Scientist: A helical lysine stands out on our target, a Bacillales anti-sigma factor antagonist: it meets an arginine, a tryptophan and a glutamate from our 78-residue minibinder.

The target is: MNLDVKTETLANEMKMFVSGEIDTYTAPQLKEALMPLAGKPGATVTVDLGGVDYIDSTGLGIFVGALKAADQNNGTLRLVSLNERVQRLFSITGLDEVIDIEERRESAGK

The starting binder is: QRLRRWRRRGVTIVEMRLRVPAENGRPIEAVVYGILPANGSVVFFFEVDSEDDDAELSDEARRAIREARDDVRDELRQ

Folding the sequences together gives this model.
């Protein structure tokens, strides 16, 4: 089990910190933590991916599902602190057009 | 096979849920997503939802997912 997830809640703002690898083996853990937050009406969910070095298509699918849940509940989903490799994956897939993504400031250099 | 679609920020997203066989022959759930960005080409990815952490997709399952991708693309282009 190579995924760590921590959540902080302040009023309607929820921040989740994820580190490790997001793949078929760890995706259920991520989904179980994220979907209840994304499903809360009007909630602002920020997922910090600063510790994530790898994500596959299953992981991308989880974020699409969370986006759908947030959209249906009039909330928001943001992904922040992506390294250059992970950010490029979201850019190539076009997910950065539908999910709010904030790049890590230094990722543009590499 | 069930197609669903929704739109966000002018981008259409289509999903298709299907059951596909794992290597061990047990069925697992898969979801194929297609996204048509405002400025670009259709992009596909899929997620697998399995009770068995060791479940691997069979060749039949990979073929079914590829066919579902074609269906998702056709739906996005309508």
């Amino acid at each position: 089990m190579n995924l760590d997830v921590k959540t902080e809640t302040l009023a309607n703002e929820m921040k989740m910190f994820v580190s490790g690898e997001i793949d078929t083996y760890t995706a259920p853990q991520l989904k179980e933590a994220l979907m209840p937050l994304a499903g809360k009406p009007g909630a602002t969910v920020t997922v910090d991916l600063g510790g994530v070095d790898y994500i596959d298509s299953t992981g991308l699918g989880i974020f699409v599902g969370a986006l759908k849940a947030a959209d249906q509940n009039n909330g928001t989903l943001r992904l922040v602190s992506l390294n250059e490799r992970v950010q490029r994956l979201f850019s190539i897939t076009g997910l950065d057009e539908v999910i709010d993504i904030e790049e890590r400031r230094e990722s543009a250099g590499k | 096979q069930r197609l669903r679609r929704w739109r966000r920020r002018g981008v259409t997203i289509v999903e298709m849920r299907l059951r596909v066989p794992a290597e061990n022959g047990r069925p697992i759930e898969a979801v194929v997503y297609g996204i048509l960005p405002a400025n670009g080409s259709v992009v596909f990815f899929f997620e697998v939802d399995s009770e068995d952490d060791d479940a691997e997709l069979s060749d039949e399952a990979r073929r079914a997912i590829r066919e579902a991708r074609d269906d998702v693309r056709d739906e996005l282009r309508q």

Colleague: Every structure and binding outcome we discuss comes from computational prediction, and none is measured.

Scientist: Does the binder replacement F45Y weaken or strengthen binding?

Colleague: Neither; predicted binding is steady. On strand 4, Phe45 rests against the target's Leu60, Gly61, Val64 and Leu95. Tyrosine trades the Gly61 contact for packing and hydrogen bonds with target Thr93, without net benefit. The starting design remains our best so far, the incumbent.

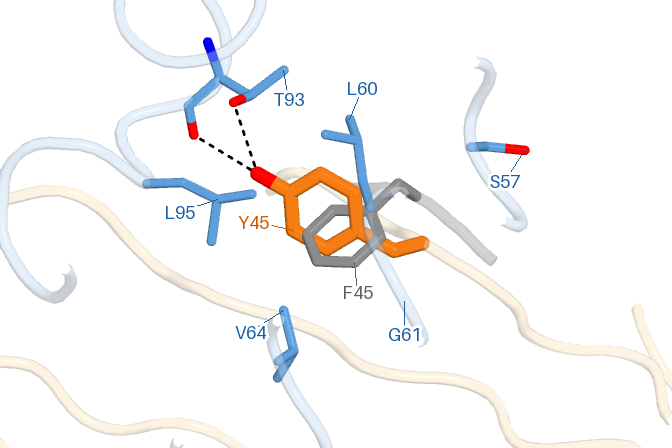
F45Y is shown near target Leu60, Val64, Thr93 and Leu95, with the old side chain gray, the new one orange and target residues blue. Here and below, any dashes link polar atoms that lie close in one sampled model; a bond that most other predictions lack is treated as absent in the text.

Scientist: Do E15D, I35L and D53V together improve recognition?

Colleague: No, modelled recognition is unaffected, so none is kept. On strand 2, Asp15 preserves the salt bridge to target Lys68, and on strand 3, Leu35 still meets target Leu95. In a loop, Val53 settles against target Thr24 and Tyr25, where aspartate only grazes Tyr25.

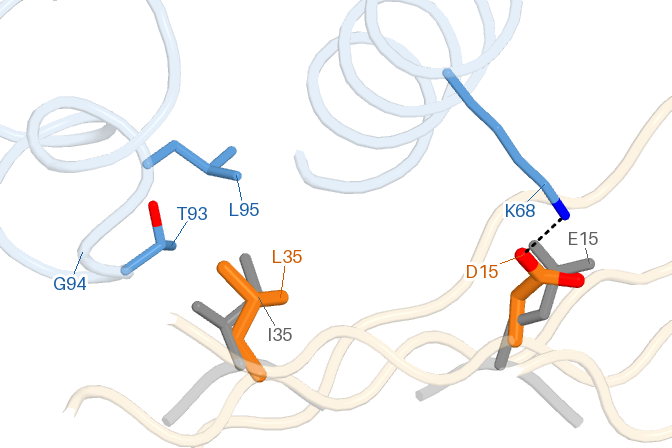
I35L and E15D appear with target Lys68, Thr93 and Leu95.

Scientist: Briefly, how does D53M change binding?

Colleague: It leaves predicted binding as is, and the incumbent stays. Methionine lies more fully against target Tyr25 than aspartate does, but that seems to count for little.

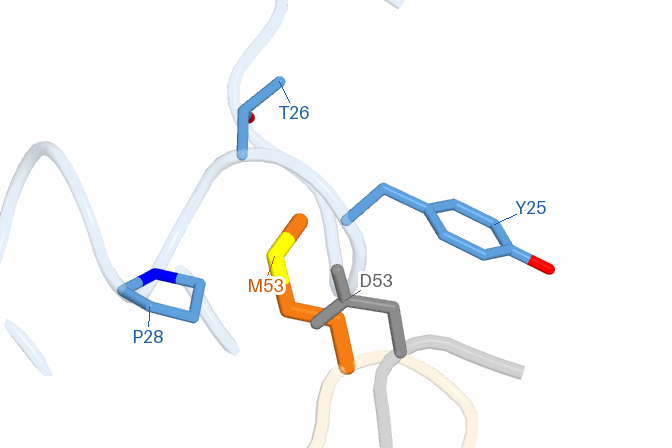
D53M is shown beside target Tyr25, Thr26 and Pro28.

Scientist: Is F45L a gain or a loss?

Colleague: Seemingly a wash in the prediction, so Phe45 stays. Leucine keeps target Leu60 but gives up Gly61, Val64 and Leu95, suggesting that a smaller hydrophobic side chain suffices.

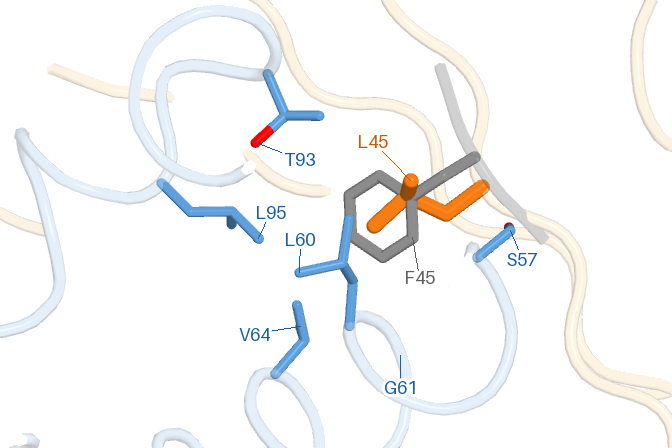
F45L appears among target Leu60, Gly61, Val64 and Leu95.

Scientist: How does V48N stack up against the incumbent?

Colleague: Ahead on predicted binding, so Asn48 is carried forward. Either side chain at this strand 4 position only brushes target Thr58. Binder Glu47 gains contact with target Ile62, but the contacts don't clearly explain the improvement.

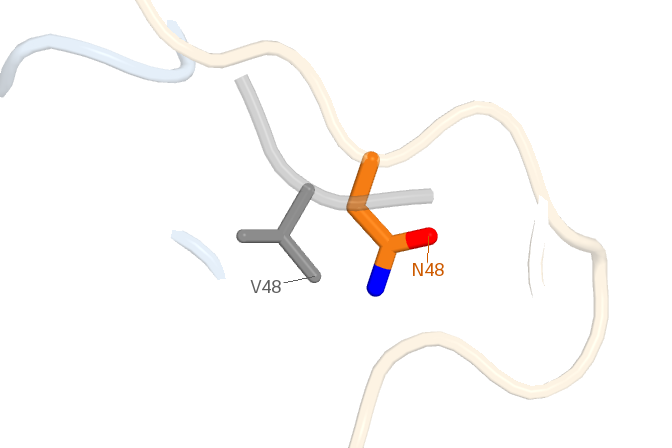
V48N is shown with no target residue near enough to draw.

Scientist: Would ordering I35S, A38H and D53M together give me a better binder?

Colleague: No, a worse one is predicted, and we keep the incumbent. There, Ile35 touches target Leu95, the backbone of loop residue Ala38 hydrogen-bonds to target Glu97, and Asp53 skims target Thr24. The variant cannot be placed reliably. Since D53M alone is neutral earlier, I suspect the other replacements, but cannot separate them.

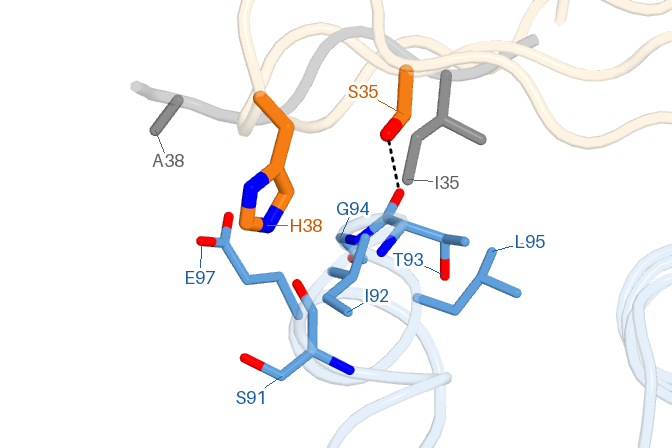
I35S and A38H appear with target Thr93, Leu95 and Glu97.

Scientist: Does D53E weaken or strengthen binding?

Colleague: Neither; computed binding holds steady, and Asp53 stays. Its faint touch on target Thr24 disappears with glutamate, as does binder Glu47's contact with target Ile62, so neither looks essential.

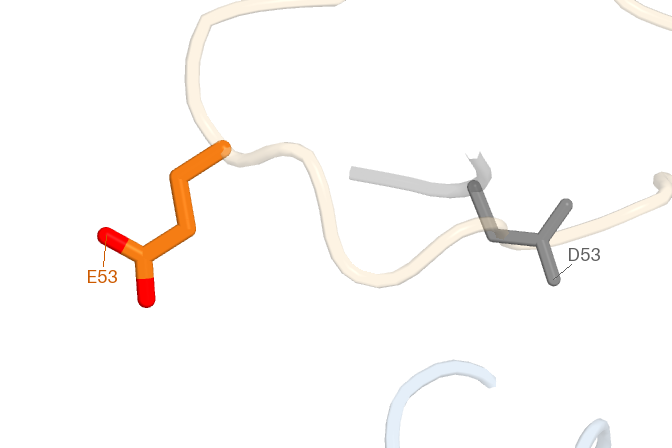
D53E is shown with the old binder laid onto the new pose and no target residue close enough to draw.

Scientist: Do R8D and R9G improve recognition?

Colleague: No, predicted recognition worsens greatly, and both are dropped. On strand 1, Arg8 lies against target Leu67, Asp71 and Val98, forming a salt bridge with Asp71 and a hydrogen bond to Val98's backbone. Loop residue Arg9 pairs with target Asp100. The variant's placement is uncertain, but removing both positive charges and adding a negative one probably suits these acids poorly.

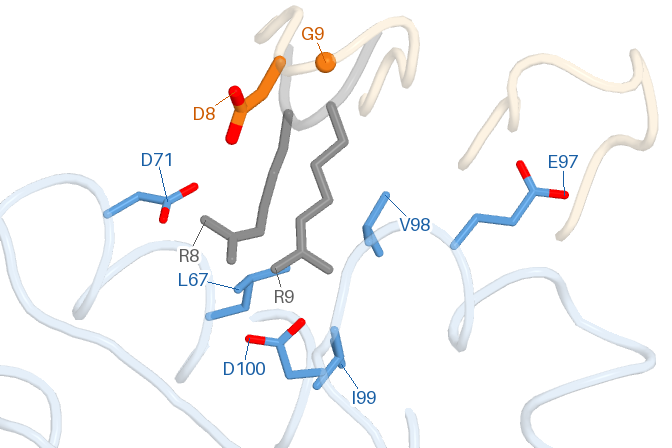
R8D and R9G are laid onto the earlier design's pose beside target Leu67, Asp71, Val98 and Asp100.

Scientist: How do R8N and D53E change binding?

Colleague: They erode predicted binding severely, leaving no dependable pose, so the incumbent stands. D53E alone is neutral, which points to Arg8. Asparagine presumably lacks the reach and charge to engage target Asp71 and Val98.

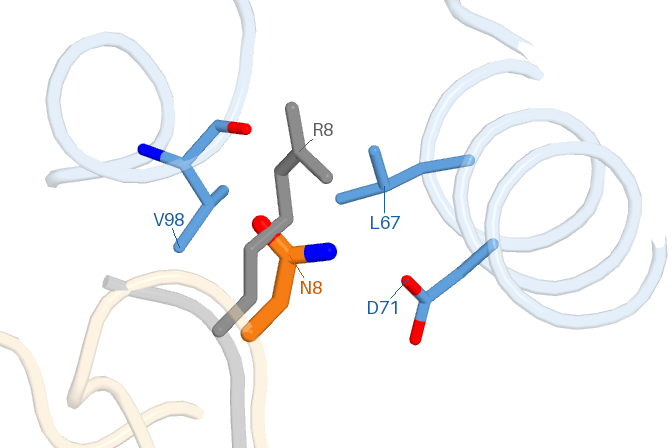
R8N appears with target Leu67, Asp71 and Val98.

Scientist: Is W6F a gain or a loss?

Colleague: Seemingly a loss for modelled binding, so Trp6 survives this round. On strand 1, it leans on target Lys68 and hydrogen-bonds to target Asp71. Phenylalanine keeps the lysine contact but has no ring nitrogen to donate that bond, which may explain the drop.

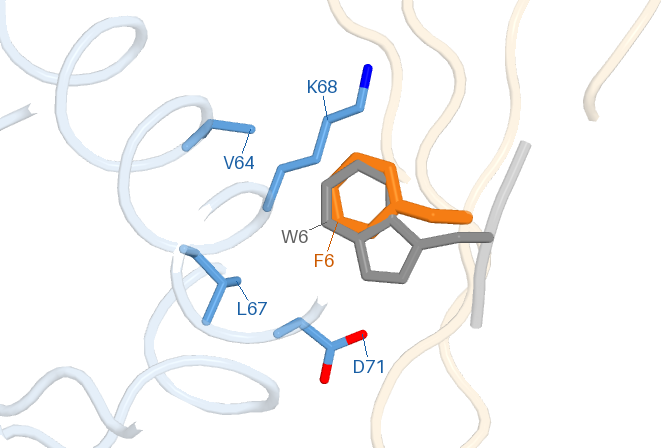
W6F is shown beside target Val64, Leu67, Lys68 and Asp71.

Scientist: How does the variant with R4E, P37R and D53R stack up?

Colleague: Ahead in predicted binding, and it becomes the incumbent. On strand 1, Glu4 turns a like-charge encounter with target Lys68 into a salt bridge. On strand 3, Pro37 hardly reaches target Glu97, whereas Arg37 forms a salt bridge with it, touches target Gly94 and hydrogen-bonds to target Ser91's backbone. Arg53 goes beyond aspartate's light touch, meeting target Thr24, Tyr25 and Pro28 and bonding to Thr24's backbone. Better charge matching plausibly helps, but no replacement can take sole credit.

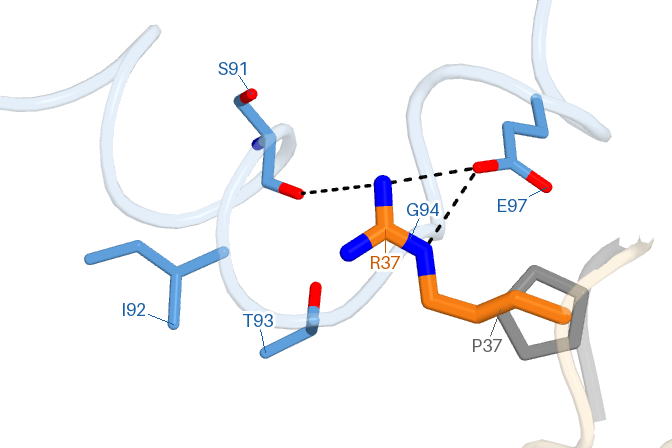
P37R appears with target Ser91, Gly94 and Glu97.

Scientist: Would ordering E4L give me a better binder?

Colleague: No, an equivalent one is expected, so Glu4 stays. Leucine loses the salt bridge and scarcely touches target Lys68, so that bridge looks dispensable. Any earlier benefit here may come from removing arginine's repulsion.

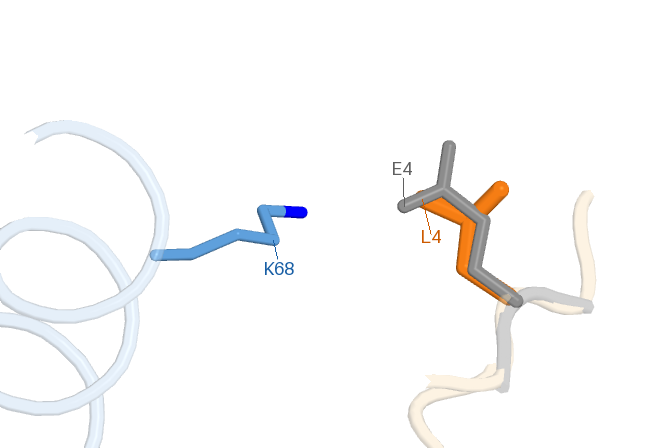
E4L is shown beside target Lys68.

Scientist: Do I13V and I35R weaken or strengthen binding?

Colleague: They weaken it sharply in the prediction, and neither is kept. Ile13, on strand 2, grazes target Val64, while Ile35 grazes target Thr93 and Leu95. The variant has no trustworthy pose. A long, charged side chain may fit badly beside Leu95, though I13V could contribute.

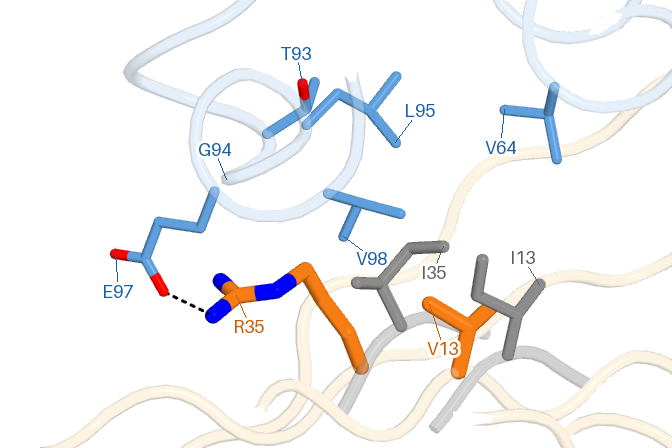
I35R and I13V appear with target Val64, Thr93 and Leu95.

Scientist: Do I35H and F46N improve recognition?

Colleague: No, computed recognition is far worse, so the incumbent holds. His35 exchanges isoleucine's light contacts for packing on target Gly94 and a hydrogen bond to target Thr93's backbone. On strand 4, Asn46 loses Phe46's backbone hydrogen bond to target Ser57, and binder Ala38 loses its own to target Glu97. The sheet may sit differently, through either replacement.

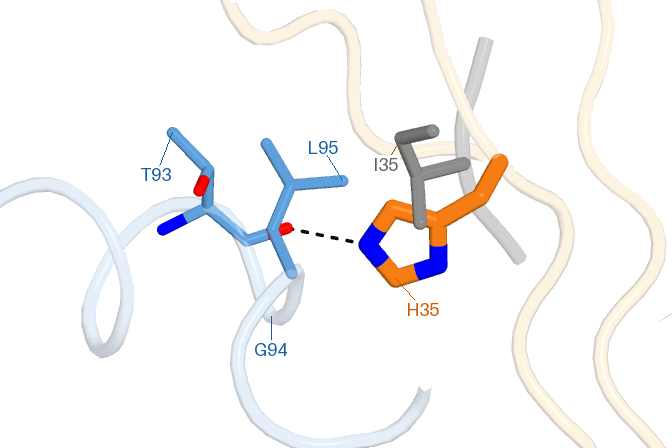
I35H is shown near target Thr93, Gly94 and Leu95.

Scientist: How do W6F and E47A change binding?

Colleague: They boost predicted binding, and both join the incumbent. Phe6 keeps tryptophan's contacts with target Leu67 and Lys68 and adds Asp71. On strand 4, Ala47 retains target Thr58 but loses Gly61. Unlike in the earlier W6F round, Trp6 has no hydrogen bond to Asp71 to lose. Removing Glu47 may also avoid partly burying a charge, but neither effect is isolated.

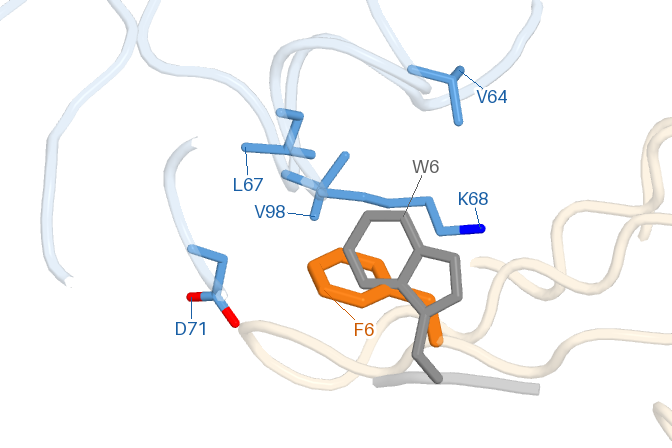
W6F appears with target Leu67, Lys68, Asp71 and Val98.

Scientist: Is I35V a gain or a loss?

Colleague: Seemingly neither, as modelled, so Ile35 stays. Valine loosens the contacts with target Thr93 and Leu95, while binder Phe45 picks up Leu95, perhaps compensating.

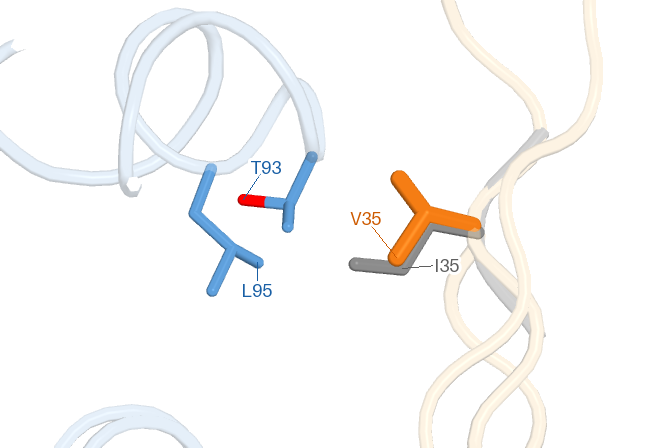
I35V is shown beside target Thr93 and Leu95.

Scientist: Which design is best overall?

Colleague: The one carrying R4E, W6F, P37R, E47A, V48N and D53R. It is predicted to bind far better than the start, with a confidently modelled interface.

Its sequence is: QRLERFRRRGVTIVEMRLRVPAENGRPIEAVVYGILRANGSVVFFFANDSEDRDAELSDEARRAIREARDDVRDELRQ

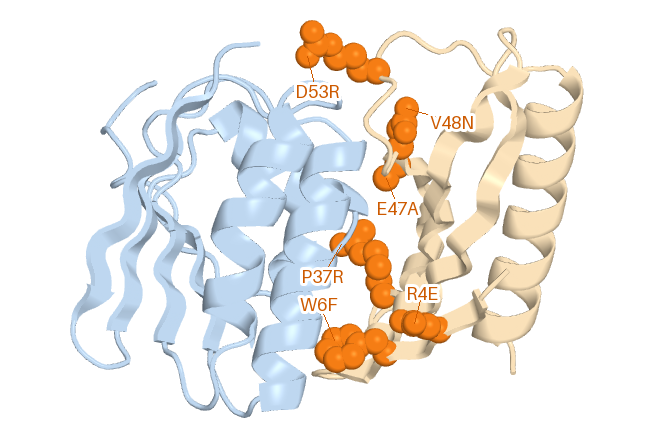
The final complex shows the target in pale blue and the binder in pale orange, with side chains that differ from the start as orange spheres.

Scientist: What does this target want from a binder?

Colleague: The predictions favor a hydrophobic sheet face bordered by matching charges. Binder Arg8, reaching target Asp71 and Val98, has the clearest support, while Arg9 and Arg37 pair with target Asp100 and Glu97. Near target Lys68, they favor an acidic or neutral residue at binder position 4, an acid at 15 and an aromatic ring at 6, whose best form depends on context.

Binder position 35 accepts isoleucine, leucine or valine beside target Leu95, and 45 accepts phenylalanine, tyrosine or leucine against target Leu60. Binder Asn48 helps for unclear reasons, while Ala47 and Arg53 are supported only in combinations. The predictions argue against removing Arg8 or disturbing the backbone hydrogen bonds of binder positions 38 and 46. They also discourage polar or charged residues at 35, although each such variant carries other replacements too.